# A minibinder for the archaeal putative sulfurtransferase DsrE

The starting design is a 94-residue minibinder that meets its target, the archaeal putative sulfurtransferase DsrE, with three helices and a strand.

Target sequence: MEKKTLGILLNTSPYTFQNSHTFYDLCKAALAKGYGVKVFLFVDGVINAHLNQDPDPDRPMNEKFQELADEGVQFQCCGLCTSARGFDQAGGDFIPGVEVTGLTEFAEIIGEIERFVTLST

Starting binder sequence: NNVNSKEAIDEFVDEVFADPDAKYFVATNGGDEKEVAREIRRLFLGMRRYELRVVRELEESGDDSKEARRELRRHKRAAKRYRDQIKEMEKVIN

Predicted complex (target, then binder):
């Protein structure tokens, strides 16, 4: 059976909203069912992938995102959103494997995938 | 769709792939789905405005090269995809 891919837009920062935890659980559920997962980090969502988070006593969100990447989740991150927040526009502030792209590339992902989910506050 | 538990998330993933004709879904975390759709619509409107600005700049540049024409088509398609997303959110809102 051909592998289907779930596309996800995440636009909220970690630790302020429950959305990053919901997102993590959503990815794990999709992976467990044999689906591929492609994620676009937009607006404050780019913060989730930032290195050196220290949310004592919680597990750092970038570690959960790295776990997802290691399991095959593909991450893209809005370059405009990255630069606007003072992050390195080449993605040097993010976990390995996050591709810093643009809104046009995201639109292409939407056009390619079978199912697209949006998460918000 | 309200996804406020692992059980609800599991059911949501099944629902997402159950309908062969449906592609676009909104997941909320205990909030109002219509308010979530309004926020997302606002985001897509912004993305579309950016793409249309780039289209306008390319058209005004006068660059008629093969590469410029390819980029113009690419941005126009992106703007159309965001318009489709806006329409999908409007269905949820209305």

The binder's strand pairs with the target strand at Phe116 and Thr118. On one side, helix 1 covers target Leu26, Lys33 and Tyr35; on the other, helices 2 and 3 cover target Phe42 and the helix beginning around Leu103.

All structures and binding effects described here, however plausible, are computed rather than measured. Each candidate carries substitutions in the binder and is compared with the baseline, the best design so far.

## 1. Leu43Gln

Leu43, in helix 2, rests against target Asn11 and Phe42. Leu43Gln improves predicted affinity and enters the baseline. Glutamine still touches Phe42 and adds a hydrogen bond to Asn11, so an amide probably suits this partly polar site better.

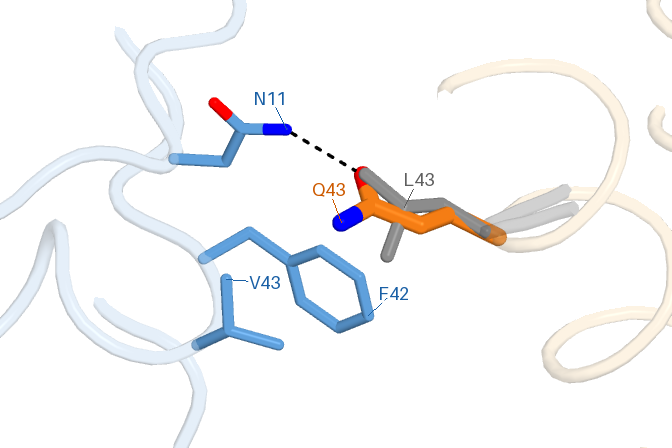
Leu43Gln near target Asn11 and Phe42, with the old side chain gray, the new one orange and target residues blue. Throughout, dashed lines are the polar contacts of just the one model drawn; the text counts only contacts that most of the models share.

## 2. Phe44His and Met89Trp

Phe44 in helix 2 grazes target Phe106, Ile110, Phe116 and Thr118; Met89 in helix 3 just reaches Thr118. With both substitutions, the binder is predicted to grip worse. His44 brushes only Phe106, and Trp89 gains nothing. Polarity beside a hydrophobic patch or tryptophan's bulk could be responsible.

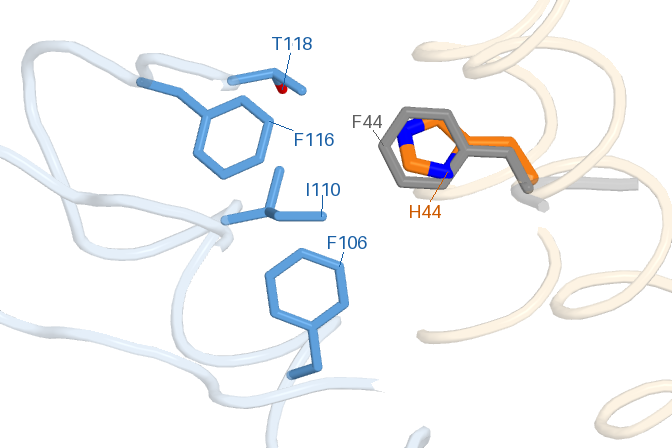
Phe44His near target Phe106, Ile110 and Phe116.

## 3. Arg81Asn

Arg81, in helix 3, lies against target Ala107 and Gly111. The modelled variant seems to bind about as well, and the baseline stands. Asn81 leaves Gly111 but hydrogen-bonds to the Ala107 backbone, perhaps an even trade.

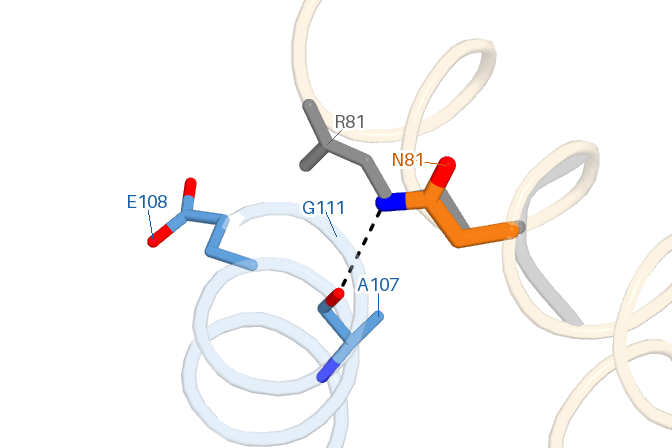
Arg81Asn near target Ala107, Glu108 and Gly111.

## 4. Tyr24Phe and Arg81Asn

Tyr24, on the strand, contacts target Phe116, while Arg81 meets target Ala107 and Gly111. The pair roughly matches the baseline in predicted binding and is not retained. Phe24 keeps its aromatic partner and Asn81 again bonds to Ala107, suggesting that the tyrosine hydroxyl adds little in this baseline.

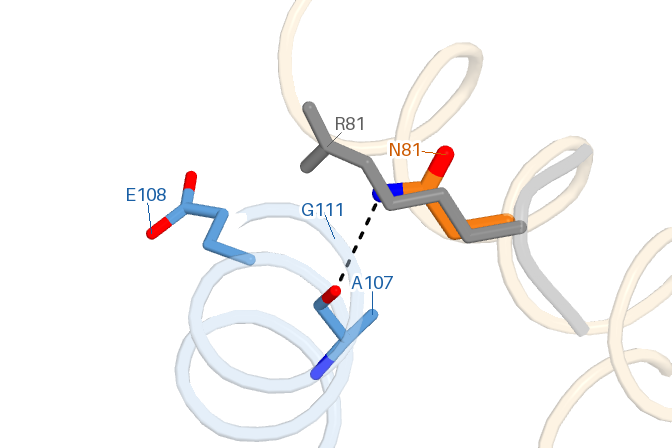
Arg81Asn beside target Ala107, Glu108 and Gly111.

## 5. Ala27Ile and His75Tyr

Ala27, on the strand, pairs with the backbone of target Thr118 and Ser120; His75 in helix 3 hydrogen-bonds to target Thr104. These substitutions weaken predicted affinity. Ile27 adds packing against target Val117 and Leu119, but Tyr75 lacks the Thr104 bond and binder Asn29 loses its bond to target Thr22. The polar losses may outweigh the packing.

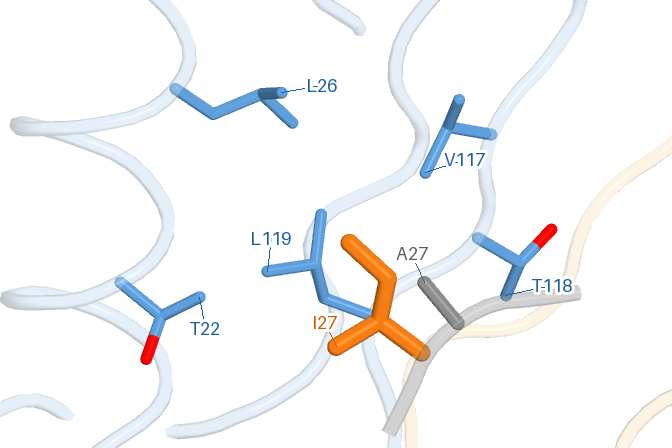
Ala27Ile near target Val117, Thr118 and Leu119.

## 6. Arg74Gln and Arg81Lys

In helix 3, Arg74 touches target Thr104 and forms salt bridges with Glu105 and Glu108, while Arg81 meets target Ala107 and Gly111. With both replaced, the computed grip is worse. Lys81 preserves its position's contacts, whereas Gln74 only skims Thr104. Lost charge pairing is a plausible cause, though it is not tested separately.

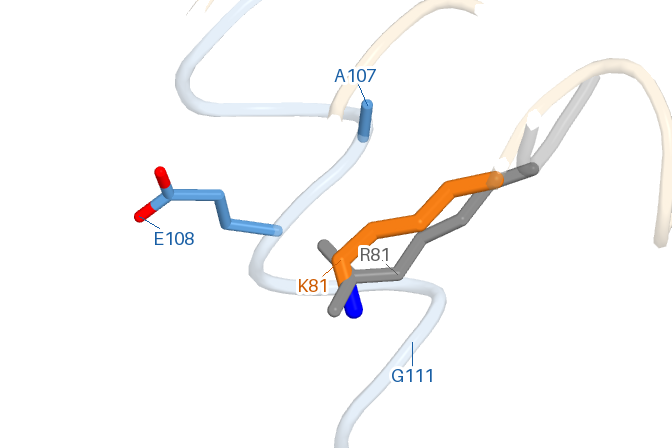
Arg81Lys near target Ala107, Glu108 and Gly111.

## 7. Ala22Ser and Asn29Gln

In the loops flanking the strand, the Ala22 backbone hydrogen-bonds to target Arg115, and Asn29 to target Thr22. The modelled variant appears a much weaker binder. Ser22 keeps its bond, but Gln29 leaves Thr22, and binder Ala27 and Glu39 lose their bonds to target Ser120. The end of the strand pairing may be fraying.

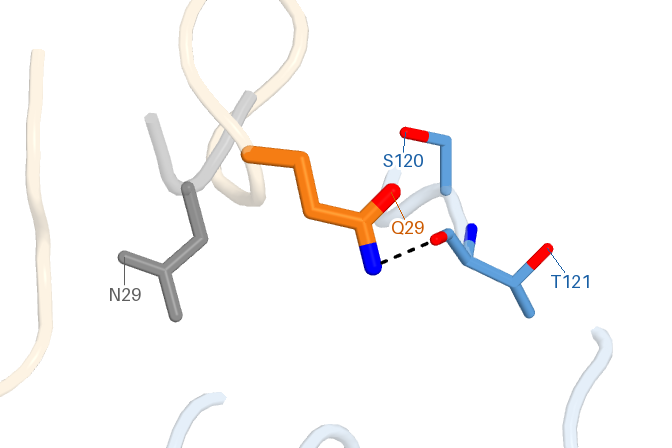
Asn29Gln near target Ser120 and Thr121, with the old binder overlaid on the new pose.

## 8. Val16Ala

Val16, in helix 1, holds target Arg115 through packing and a backbone hydrogen bond. Val16Ala falls far below the baseline in predicted binding. Alanine keeps the bond but loses the packing, and distant bonds to target Ser120 and Ala107 disappear. Valine's branched side chain may help seat the whole binder.

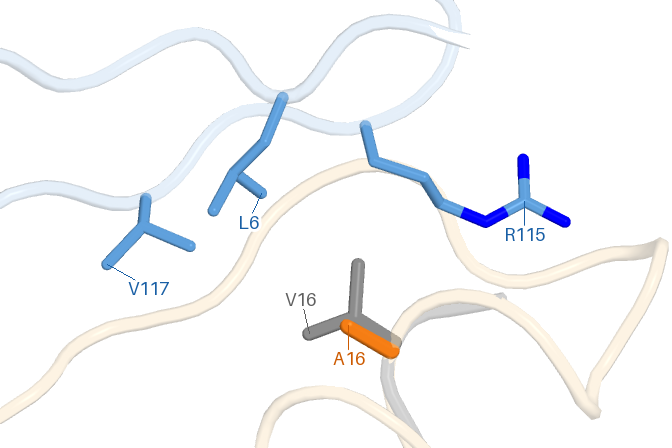
Val16Ala near target Leu6, Arg115 and Val117.

## 9. Ile40Thr and Gln85Glu

Ile40 in helix 2 contacts target Thr118, and Gln85 in helix 3 contacts target Ile110. The substitutions improve predicted affinity, and both are carried forward. Each keeps its contact, and Thr40 adds a hydrogen bond to Thr118. Matching one hydroxyl with another plausibly helps, although Glu85 may also contribute.

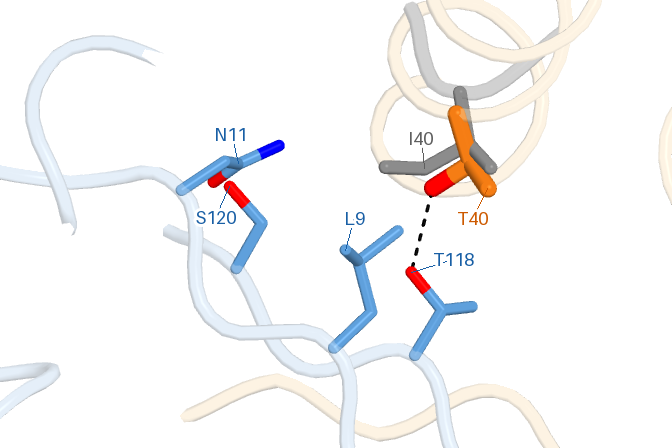
Ile40Thr near target Asn11, Thr118 and Ser120.

## 10. Val16Ala and Arg81Asn

Val16 leans on target Arg115, and Arg81 now lies against target Ala107 and Ile110. With both shortened, the binder is expected to grip worse. Each position loses its packing, leaving only hydrogen bonds to Arg115 and Ala107 respectively. The earlier single substitutions point to Ala16 as the likelier cause.

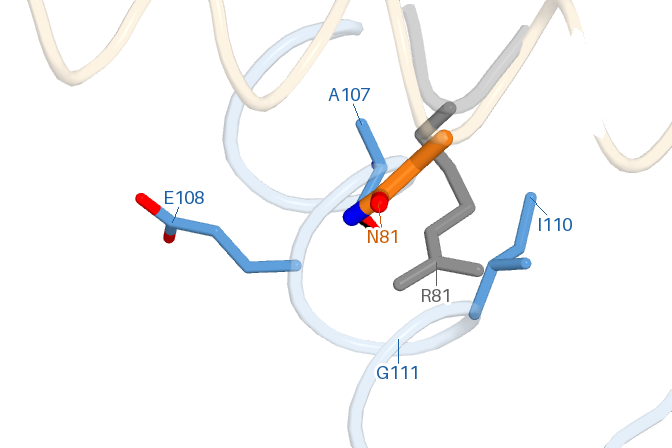
Arg81Asn near target Ala107, Ile110 and Gly111.

## 11. Tyr82Pro and Glu85Gln

Tyr82, in helix 3, nestles against target Leu103, Phe106 and Ala107 and hydrogen-bonds to the backbone there; Glu85 touches target Ile110. The modelled variant seems a weaker binder. Pro82 makes no lasting contact, and Gln85 only brushes target Phe116 and Thr118. Losing the ring probably matters, and proline may also distort the helix.

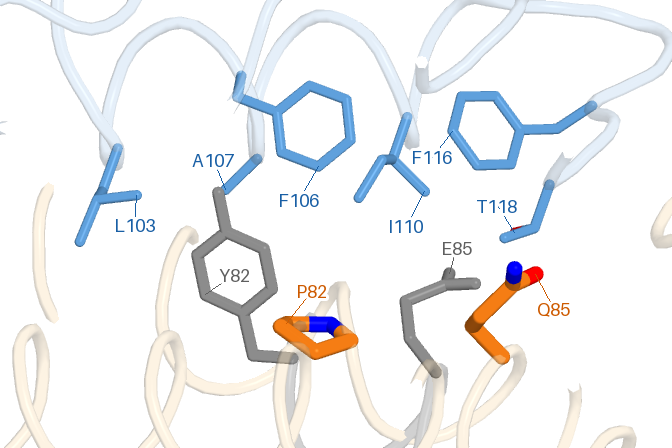
Tyr82Pro and Glu85Gln near target Leu103, Phe106, Ala107 and Ile110.

## 12. Met47Phe

Met47, in helix 2, sits in the hydrophobic patch of target Phe42, Leu103 and Phe106. Met47Phe underperforms the baseline in predicted binding. The ring reaches the same residues, but binder Gln43, Tyr50 and Tyr82 each lose some packing on the target, suggesting crowding in these surroundings.

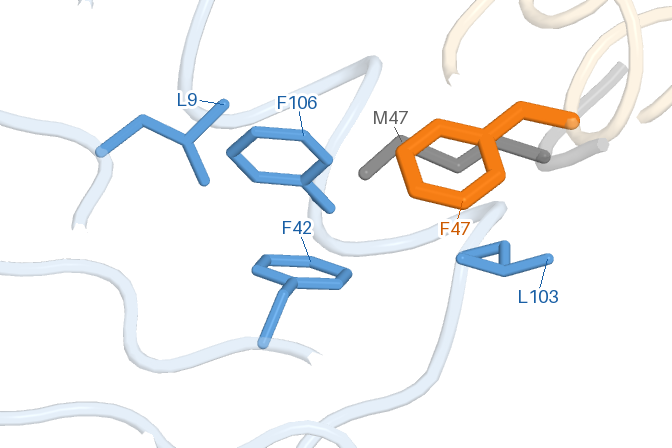
Met47Phe near target Phe42, Leu103 and Phe106.

## 13. Phe44Ile and Met47Phe

Phe44 now contacts target Phe116, a helical turn from where Met47 meets target Phe42, Leu103 and Phe106. Together the substitutions improve predicted affinity and join the baseline. Phe47 covers the same patch, Ile44 merely grazes Phe106, and binder Tyr24 gains a hydrogen bond to target Thr118. Ile44 is the only difference from the preceding candidate and may make room for the new ring; it is not tested alone.

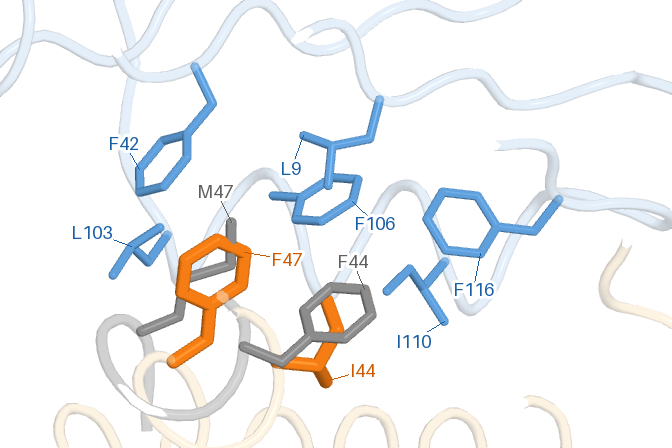
Phe44Ile and Met47Phe near target Phe42, Leu103, Phe106 and Phe116.

## 14. Lys23Leu

Lys23, just before the strand, hydrogen-bonds to the backbone of target Ile110, touches Ile113 and Glu114, and pairs with Phe116. With Lys23Leu, the predicted grip is far worse. Leucine retains only a glancing contact with Phe116, and binder Tyr24 loses its bond to target Thr118. Lysine's amine probably caps the end of the target helix, which leucine cannot do.

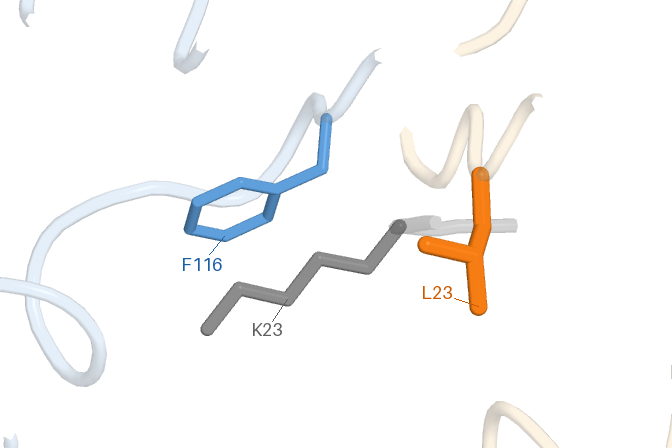
Lys23Leu near target Phe116, with the old binder overlaid on the new pose.

## 15. Phe17Gln and Ile44Tyr

Phe17, in helix 1, lies among target Lys4, Thr5, Leu6, Tyr35 and Arg115; Ile44 hardly reaches target Phe106. The modelled variant appears to bind much more weakly. Gln17 forms hydrogen bonds with target Lys33 and Tyr35 but gives up most of the ring's packing. Tyr44 gains contact with Phe106 and target Ile110, yet may restore crowding near binder Phe47.

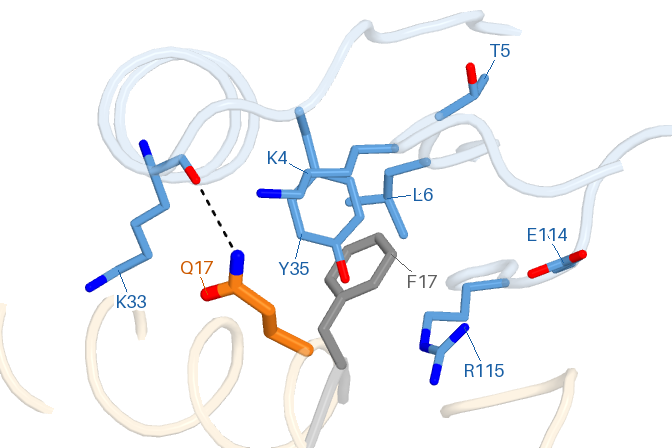
Phe17Gln near target Leu6, Lys33, Tyr35 and Arg115.

## 16. Phe17Thr

Phe17, which spans target Lys4 to Leu6, Tyr35 and Arg115, is now replaced alone. The candidate trails the baseline in predicted binding. Thr17 contacts only Tyr35, and its hydrogen bond there apparently cannot replace the ring's broad coverage.

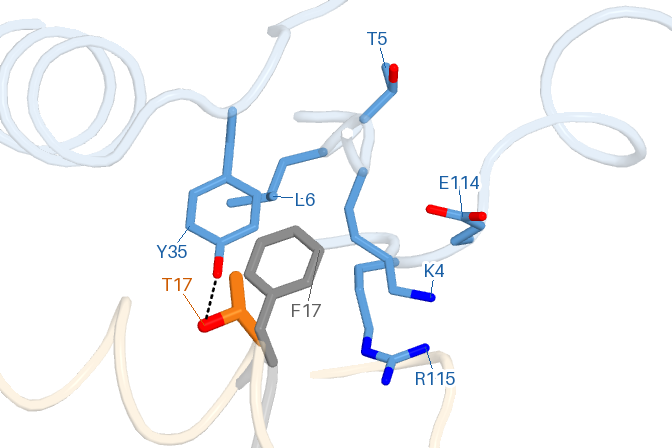
Phe17Thr near target Lys4, Leu6, Tyr35 and Arg115.

## 17. Phe25Lys and Ala27Thr

Both positions pair with the target strand, where Phe25 also covers Arg115 and Ala27 touches Leu119. The substitutions greatly weaken predicted affinity. Lys25 stays paired but loses the Arg115 contact, while Thr27 adds contact with target Val117 and loses its bond to target Ser120. Repulsion between lysine and arginine, and looser pairing, may both contribute.

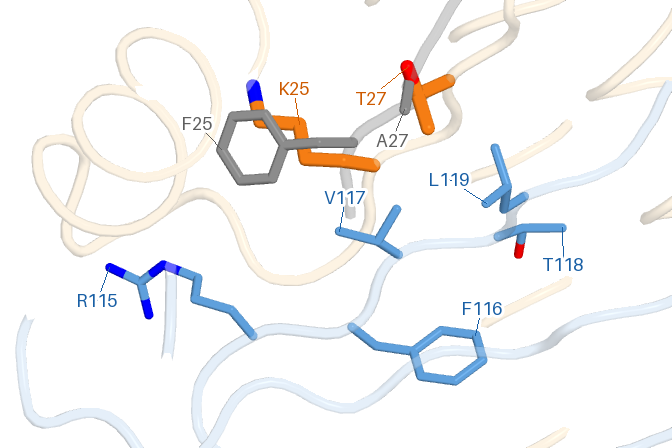
Phe25Lys and Ala27Thr along target Arg115 to Leu119.

## 18. Val13Gln and Ala27Thr

Val13, in helix 1, fits against target Ala30, Lys33 and Tyr35; Ala27 pairs with target Thr118 and Ser120. With these substitutions, the computed grip is far worse. Both new residues make only faint contact, and binder Asp10 loses its salt bridge to Lys33. Helix 1 and the strand seem displaced, perhaps because both sites need compact side chains.

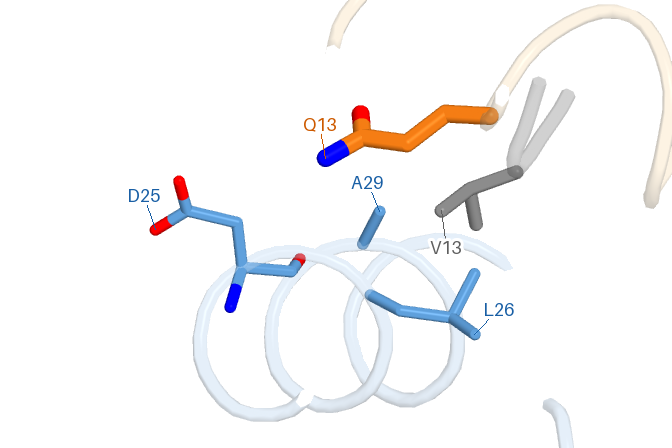
Val13Gln near target Asp25, Leu26 and Ala29, with the old binder overlaid on the new pose.

## 19. Glu85Phe

Glu85 rests against target Ile110 and Phe116. The modelled variant seems a weaker binder. Phe85 keeps both contacts and reaches target Leu9, but binder Lys23 loses its hydrogen bond to Ile110. The extra hydrophobic contact may come at the expense of that anchor.

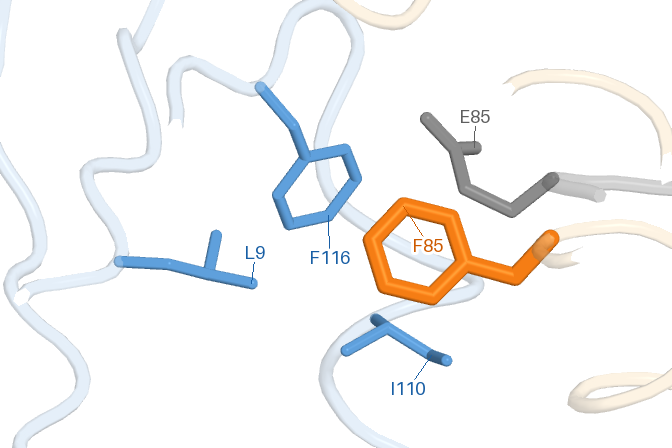
Glu85Phe near target Leu9, Ile110 and Phe116.

## The final design and what the target wants

The best design is candidate 13, which carries Ile40Thr, Leu43Gln, Phe44Ile, Met47Phe and Gln85Glu. It is predicted to bind far better than the starting design, and its interface is modelled with confidence.

Final binder sequence: NNVNSKEAIDEFVDEVFADPDAKYFVATNGGDEKEVARETRRQILGFRRYELRVVRELEESGDDSKEARRELRRHKRAAKRYRDEIKEMEKVIN

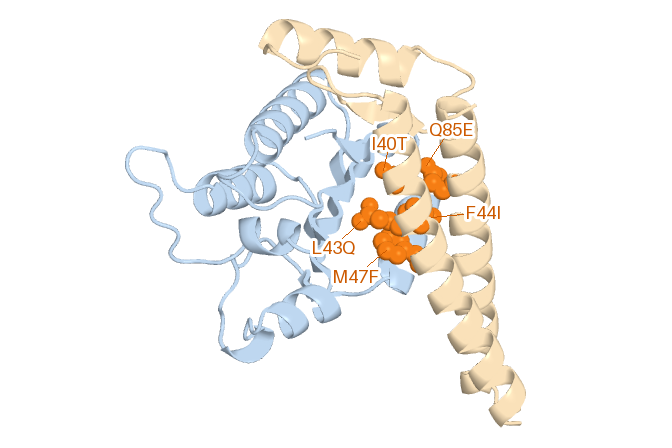
The final complex, with the target pale blue, the binder pale orange and side chains that differ from the start as orange spheres.

The predictions favor a binder strand paired with target Phe116 to Ser120, keeping Lys23, Phe25, Ala27 and Asn29 in and around it. In helix 1, they favor compact, branched hydrophobes at positions 13 and 16 and an aromatic ring at 17, facing the target surface around Tyr35 and Arg115.

In helix 2, the preferred arrangement has polar Thr40 and Gln43 opposite target Thr118 and Asn11, and a hydrophobe at 47, where phenylalanine helps only alongside the smaller Ile44. In helix 3, it keeps Arg74, His75 and Tyr82 against the target helix, while position 81 tolerates asparagine. Several of these preferences rest on paired substitutions and are correspondingly less certain.

The predictions disfavor trading helix 1 packing for polar groups, putting proline in helix 3, and adding bulk that gains contact at the cost of existing hydrogen bonds.